The target is a recombinase family protein from Bacillota.

Target sequence: MKKKLKAWIFCRVAPHSPTSLLTFQKEQLEEIAEACNMEVVGTTQVISDGKWLNGFEIKSLLIQIRRKKFDILLINSPYRISIYPDVYEEFETICRLYNVKVLTYMDYISK

Starting nanobody, numbered sequentially along the chain: QVQLVESGGGSVQPGGSLRLSCVVSGYGVTITLAGWFRQVPGKGLEWVSGIDAEDGDTYYADSVKGRFTISQDNAKNTVYLQMNSLKPEDTAMYYCAAMAYDYRTKIEQEYWGKGTQVTVSS

A model of the two together, with the target as the first chain:
């Protein structure tokens, strides 16, 4: 049998956003993990402004990536990691360095 | 369930030193990253320092590099912030924070202490 890919779900909303949006992101991404037969090994749920890669939640995520704790990072959109496209590209470059694929909801539905 | 308790705050004169402690308690969680934030009344939270709980790598905001040192004692589940060469602008409420993973729920989330006051004034 092929090895089951390990997935990590990352959910973020901006300050003052309804917290139900965290649940919505998590549920959408759990559906993808199930459909693709992935093992969800963790879920991050945070409230932050999503600007730079020095946020506490991003540093923790980068530690997990560096230690290769999972194969796939599931996010609703790049905006969940950073509201700045060039900052997101830097993040995705780090993921590729450690052989972690970032899969967004849009990537999934466009296939 | 998970509690973070800070101590070691107080008043000192400029140039003085303080050592903050953060004791982590709670079952079923593993700390991924621990750290310190501070807040001046009427201002937003400012990240100060962090430590990778597994390998001990340390991180600092530019405003405190060379003056503050973060460390941990895993046997005591305690994170420390040694603050040297204190300045009036370091006056703030200091909060311990951690990203912790719950093995039962597989959820990693942010936990906060109640804070300890640091006042630097002549």
């Amino acid at each position: 049998m092929k090895k089951k890919l390990k997935a990590w779900i990352f959910c973020r909303v901006a300050p003052h956003s309804p917290t139900s949006l965290l649940t919505f992101q998590k549920e959408q991404l759990e559906e993808i993990a199930e459909a693709c037969n992935m093992e969800v090994v963790g879920t991050t749920q945070v409230i932050s402004d999503g600007k730079w890669l020095n946020g506490f939640e991003i540093k923790s995520l980068l530690i997990q990536i560096r230690r290769k704790k999972f194969d796939i990072l599931l996010i609703n959109s790049p905006y969940r990691i950073s509201i700045y496209p060039d900052v997101y590209e830097e993040f995705e470059t780090i993921c590729r360095l450690y052989n972690v694929k970032v899969l967004t909801y849009m990537d999934y539905i466009s296939k | 369930q998970v509690q973070l308790v800070e101590s070691g705050g107080g008043s000192v004169q400029p140039g003085g030193s303080l050592r903050l402690s953060c004791v982590v308690s709670g079952y079923g969680v593993t700390i991924t990253l621990a750290g310190w934030f501070r807040q001046v009344p009427g201002k937003g939270l400012e990240w100060v320092s962090g430590i990778d709980a597994e390998d001990g790598d340390t991180y600092y905001a530019d405003s405190v590099k060379g003056r503050f040192t973060i460390s941990q004692d895993n046997a005591k589940n305690t994170v420390y912030l040694q603050m040297n060469s204190l300045k009036p602008e370091d006056t703030a409420m200091y909060y311990c924070a951690a990203m912790a993973y719950d093995y039962r729920t597989k959820i990693e989330q942010e936990y906060w202490g109640k804070g300890t006051q640091v006042t630097v004034s002549s």

All structures and binding changes described here are computational predictions, not experimental observations.

## D52T + E110Q

The D52T + E110Q variant, modelled with the target, appears to be a much stronger binder than the starting design. In CDR2, T52 keeps the aspartate's contact with target I63 but gives up its salt bridge to target R67. In CDR3, Q110 rests against target F56, which the glutamate only grazed, and binder M99 now reaches target V46. Removing charge beside these hydrophobic residues may help, though neither mutation is tested alone. Both carry forward.

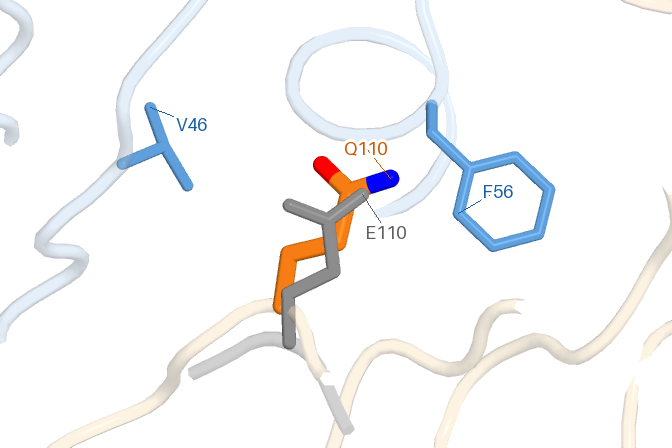
E110Q with target V46 and F56; in the close-ups, the old side chain is gray, the new one orange and the target's residues blue. Throughout, dashed lines are the polar contacts of just the one model drawn; the text counts only contacts that most of the models share.

## E108V

The model estimates that E108V sharply diminishes binding. E108 in CDR3 lies against target W8, pairs its backbone with target strand residues T43 and Q45, and hydrogen bonds to target S60. With valine, the model finds no reliable placement for the binder. Valine cannot make side-chain hydrogen bonds, which may account for the loss, and glutamate stays.

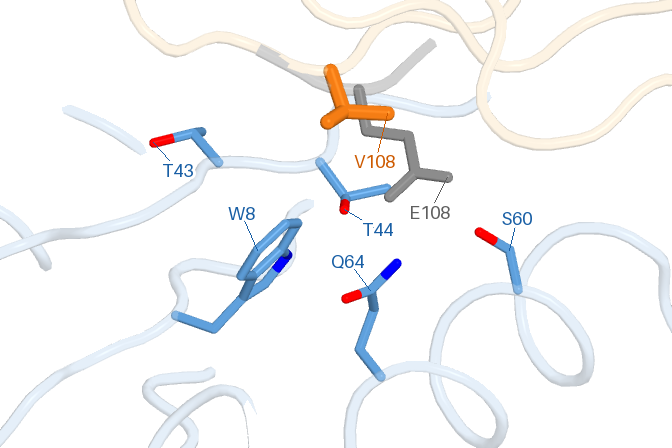
E108V with target W8, T43, T44, S60 and Q64.

## L33I

The predicted outcome of L33I for engagement of the target is essentially no change. L33 in CDR1 contacts target F56, and isoleucine does the same while also touching target K59. Either hydrophobic isomer seems to suit this helix surface, and leucine is retained.

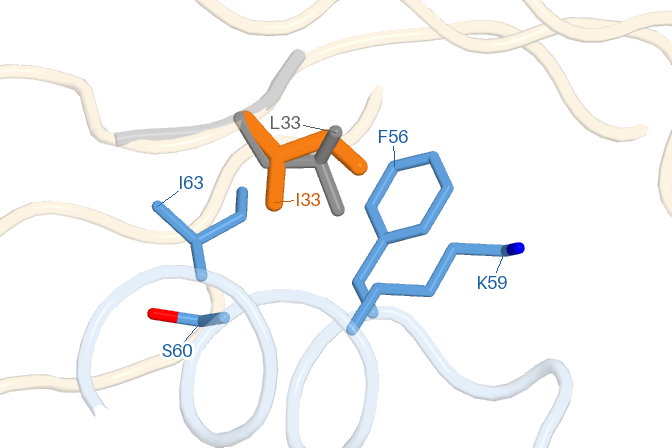
L33I with target F56, K59, S60 and I63.

## E108G

According to the model, E108G likely weakens binding a great deal, and the complex has no dependable arrangement. Glycine removes the side chain that reaches target W8 and S60. Its flexibility may also loosen the backbone pairing with target T43 and Q45. E108 is kept.

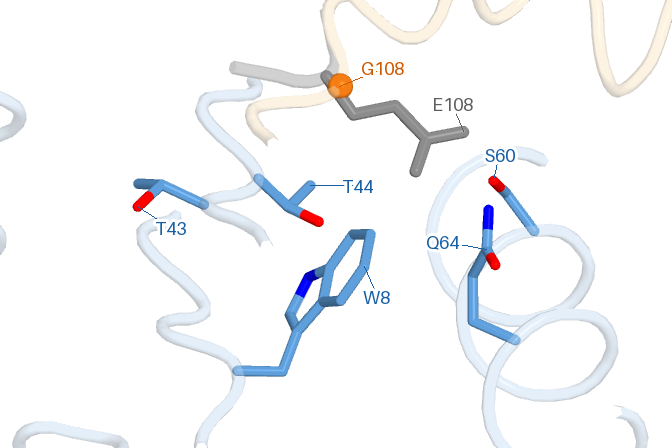
E108G overlaid on the earlier design's pose, with target W8, T43, T44, S60 and Q64.

## G35D

G35D yields a binder predicted to grip the target far less firmly than the best design so far. G35 in CDR1 only brushes target F56, and with aspartate the model cannot settle on a binding mode. A charged side chain probably crowds the aromatic ring and is costly to bury, so glycine remains.

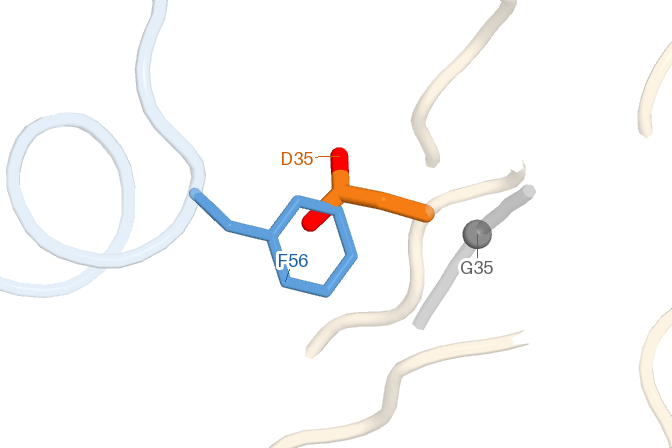
G35D overlaid on the earlier design's pose, with target F56.

## D55E

Modelled in the complex, the D55E variant seems to bind about as well as the best design so far. D55 in CDR2 has no persistent target contact in that design. The longer glutamate forms a salt bridge with target R67, and binder E108 gains a hydrogen bond to target Q64. These additions bring no clear benefit, perhaps because water competes for the polar groups, and D55E is not adopted.

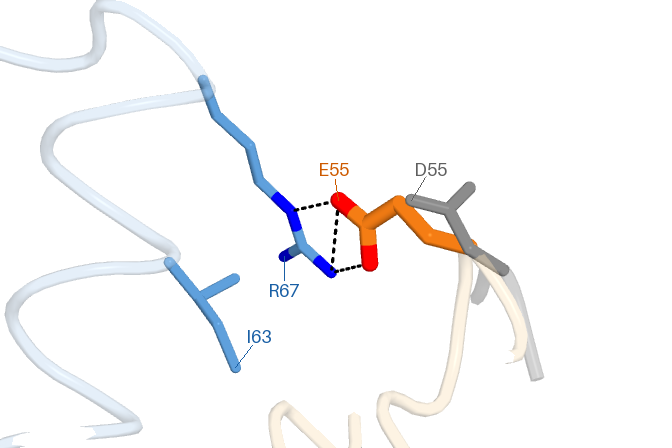
D55E with target I63 and R67.

## T32I + Y59D + M99L + K106M

The model estimates that T32I + Y59D + M99L + K106M reduces binding. In CDR3, M99 spans target V46, F56, E57 and S60, whereas leucine holds only F56. In CDR1, I32 just skims target S60, where threonine sat against both S60 and I63. Binder T52 also loses target I63, although L33 gains target S60.

In CDR2, D59 turns tyrosine's faint contact with target K59 into a salt bridge. In CDR3, M106 preserves lysine's contacts with target V41 and T43. Thinner packing on the target helix may outweigh the new charge pair, but no single mutation can be blamed, and none is kept.

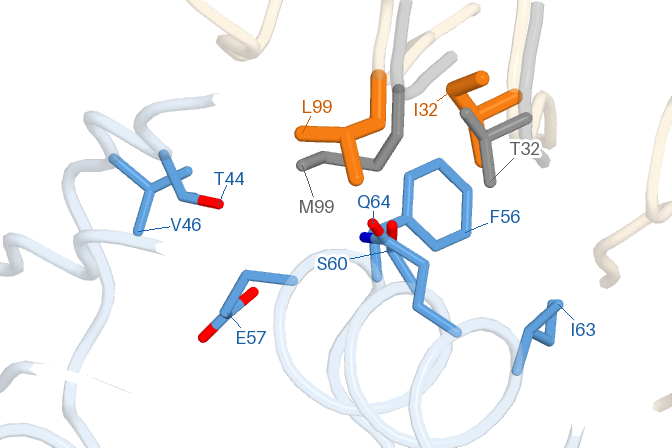
M99L and T32I with target T44, V46, F56, E57, S60, I63 and Q64.

## Y101A

For Y101A, the predicted outcome is a large loss of engagement. Y101 in CDR3 lies against target W8 and hydrogen bonds to the backbone of target V41. Alanine can supply neither the ring nor the hydroxyl, and the binder's position becomes uncertain. This suggests that the tyrosine helps anchor the loop, and it stays.

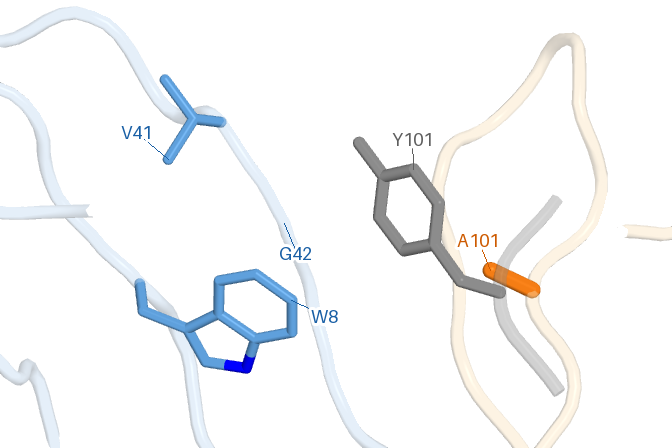
Y101A with target W8, V41 and G42.

## Q109Y

From what the model says, Q109Y likely diminishes binding. Q109 in CDR3 makes only glancing contact with target Q45. Tyrosine packs against that residue, and binder I107 picks up target K26. These added contacts do not explain the decline, and glutamine is retained.

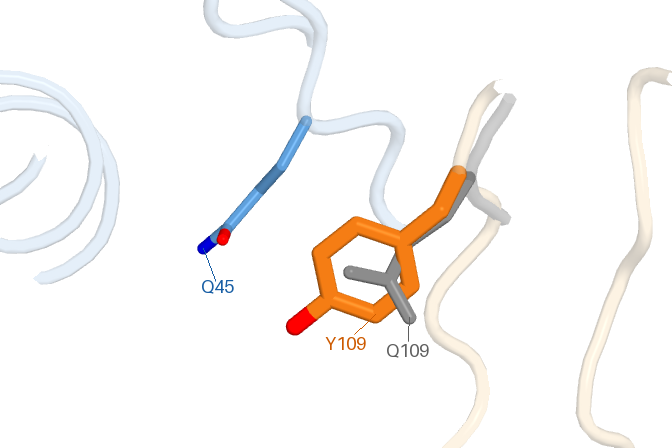
Q109Y with target Q45.

## M99V

M99V gives a binder expected to hold the target much less firmly than the best design so far. Methionine bridges target V46 on the strand and F56, E57 and S60 on the helix, while the valine variant has no convincing docked structure. A short, branched side chain probably cannot cover that distance, which fits the reduced reach of leucine seen earlier. M99 stays.

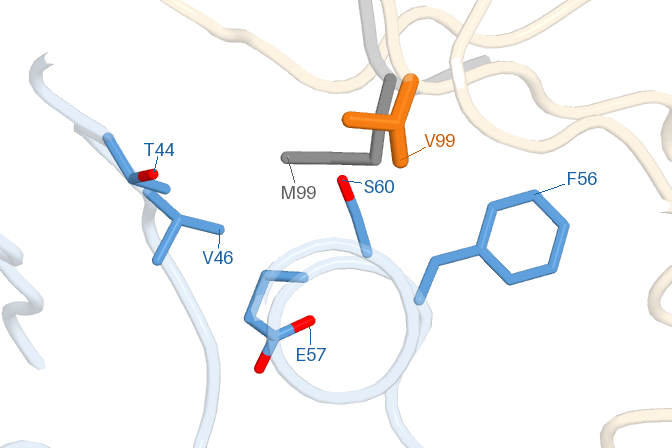
M99V with target T44, V46, F56, E57 and S60.

## A97I + Y101K

The A97I + Y101K variant, modelled with the target, appears to be a far weaker binder, with no well-defined placement. Isoleucine adds bulk in CDR3 where the small A97 meets target F56. Lysine replaces the ring against target W8 with a flexible, charged chain. Either could be responsible, and both are dropped.

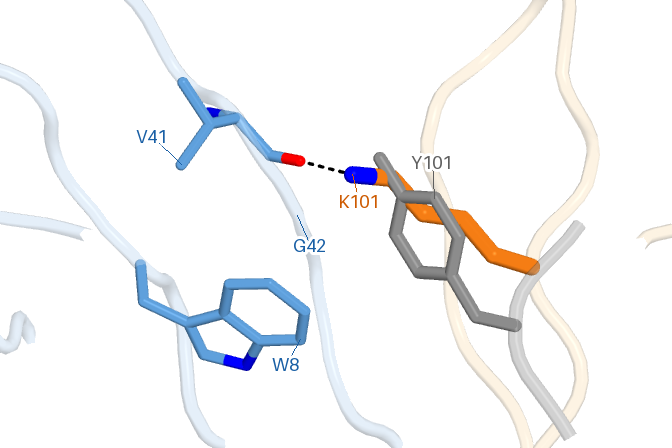
Y101K with target W8, V41 and G42.

## M99F + Y101F + E108V + Q110R

The model estimates that M99F + Y101F + E108V + Q110R greatly diminishes binding. Much of the CDR3 interface nevertheless survives. F99 covers the same target residues as methionine, and F101 stays on target W8, without the hydrogen bond to target V41. R110 keeps target F56 and adds a salt bridge to target E57 and a hydrogen bond to the backbone of target I47.

V108 retains target W8 and the strand pairing and touches target T44, but loses the hydrogen bond to target S60. Binder T32 comes away from target S60 and I63, while L33 gains S60. E108V is a plausible cause, given its predicted cost alone, but the others may contribute. The set is discarded.

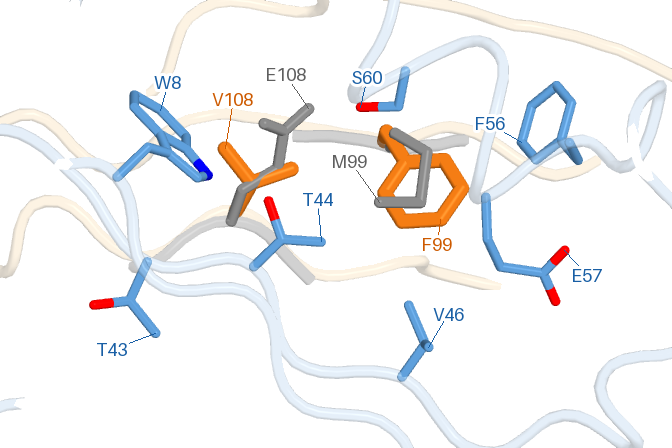
E108V and M99F with target W8, T43, T44, V46, F56, E57 and S60.

## T32I + Y101F + Y103H + K106R

The predicted outcome of T32I + Y101F + Y103H + K106R is improved engagement of the target. This time I32 keeps threonine's contacts with target S60 and I63, offering a more hydrophobic surface, and binder L33 gains target S60. F101 holds target W8 without bonding to target V41, suggesting that the ring matters more than the hydroxyl. Position 103 in CDR3 has no lasting target contact before or after.

R106 keeps the backbone bond to target T43 and trades lysine's packing on target V41 for a salt bridge to target E39 and a hydrogen bond to the backbone of target V40. The credit cannot be divided, and all four mutations carry forward.

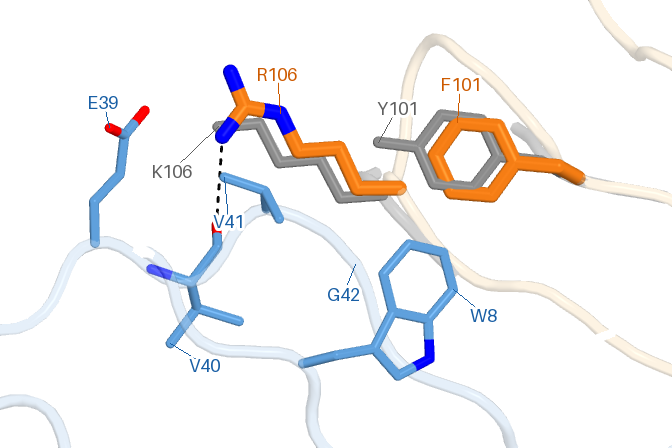
K106R and Y101F with target W8, E39, V40, V41 and G42.

## A98S

According to the model, A98S likely has little effect on binding. Alanine and serine at this CDR3 position both sit at the fringe of target F56. The added hydroxyl finds no target partner, and alanine remains.

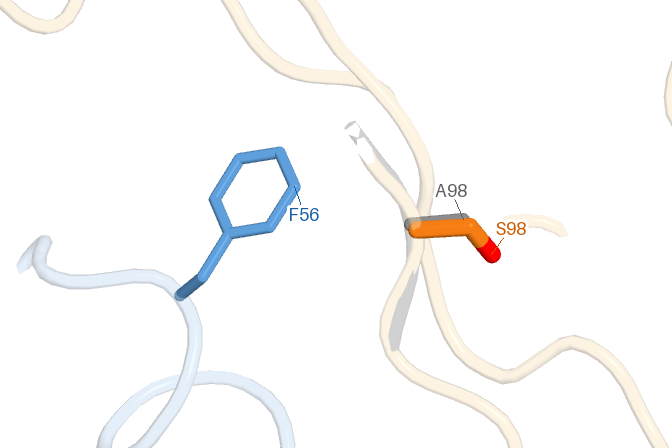
A98S with target F56.

## A97G + Q110D

A97G + Q110D yields a binder predicted to grip far less firmly than the best design so far, and its pose is unresolved. A97 lightly touches target F56 in that design, and Q110 rests against the same ring. Glycine removes a methyl group and may loosen the base of CDR3, while aspartate puts a negative charge near target F56 and E57. Their effects cannot be separated, and neither is kept.

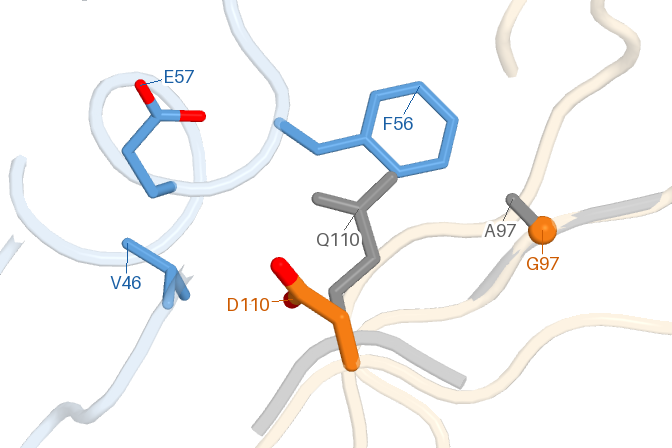
Q110D and A97G overlaid on the earlier design's pose, with target V46, F56 and E57.

## R106T

The R106T variant, modelled in complex with the target, appears to be a stronger binder. Threonine gives up arginine's bonds to target E39 and V40 but keeps the backbone bond to target T43. Elsewhere, binder I32 extends to target Q64 and R67, binder F101 reaches target K68, and binder E54 loses its salt bridge to target R67. Threonine favors strand conformations, so it may support the backbone pairing and let the binder sit closer to the helix. R106T is adopted.

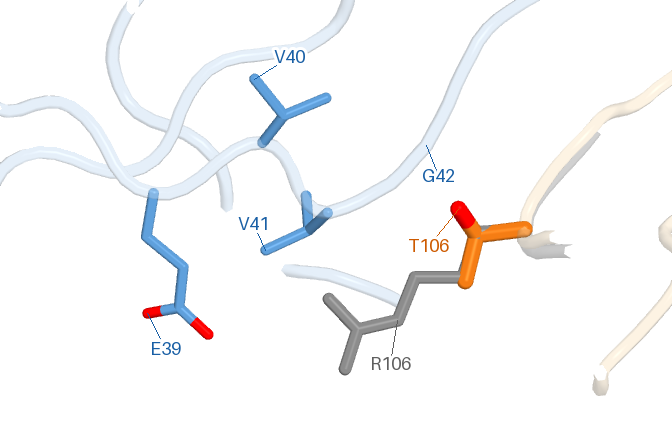
R106T with target E39, V40, V41 and G42.

## What this target wants

The best design overall carries T32I + D52T + Y101F + Y103H + K106T + E110Q. It has a confidently modelled interface and is predicted to bind much better than the starting nanobody.

Final sequence: QVQLVESGGGSVQPGGSLRLSCVVSGYGVTIILAGWFRQVPGKGLEWVSGITAEDGDTYYADSVKGRFTISQDNAKNTVYLQMNSLKPEDTAMYYCAAMAFDHRTTIEQQYWGKGTQVTVSS

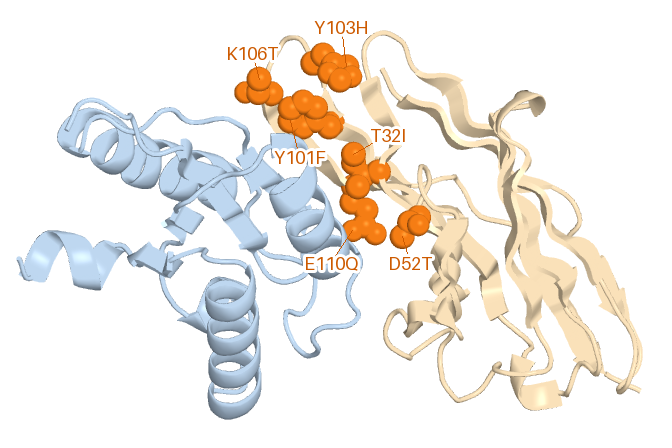
The whole final complex, with the target in pale blue, the binder in pale orange and the side chains that differ from the start as orange spheres.

The predictions favor a CDR3 that pairs with the target strand at T43 and Q45 through the backbone of binder positions 106 and 108. Threonine is preferred to arginine at 106. Glutamate is favored at 108, where it also touches target W8 and hydrogen bonds to target T44 and S60. Binder position 101 suits an aromatic ring against target W8, and 99 suits the long, flexible methionine between strand and helix.

On the helix, the predictions favor uncharged packing. Binder L33, M99, Q110 and the framework residues F37 and W47 surround target F56, while binder I32 and T52 cover target I63. Binder G35 and A97, close to target F56, are best left as they are.

The models argue against shrinking binder positions 99, 101 or 108, and against placing acidic side chains beside target F56. Extra contacts are a poor guide on their own: a new salt bridge to target R67 brings no predicted gain, and predicted binding improves in variants that give up salt bridges to target R67 or E39.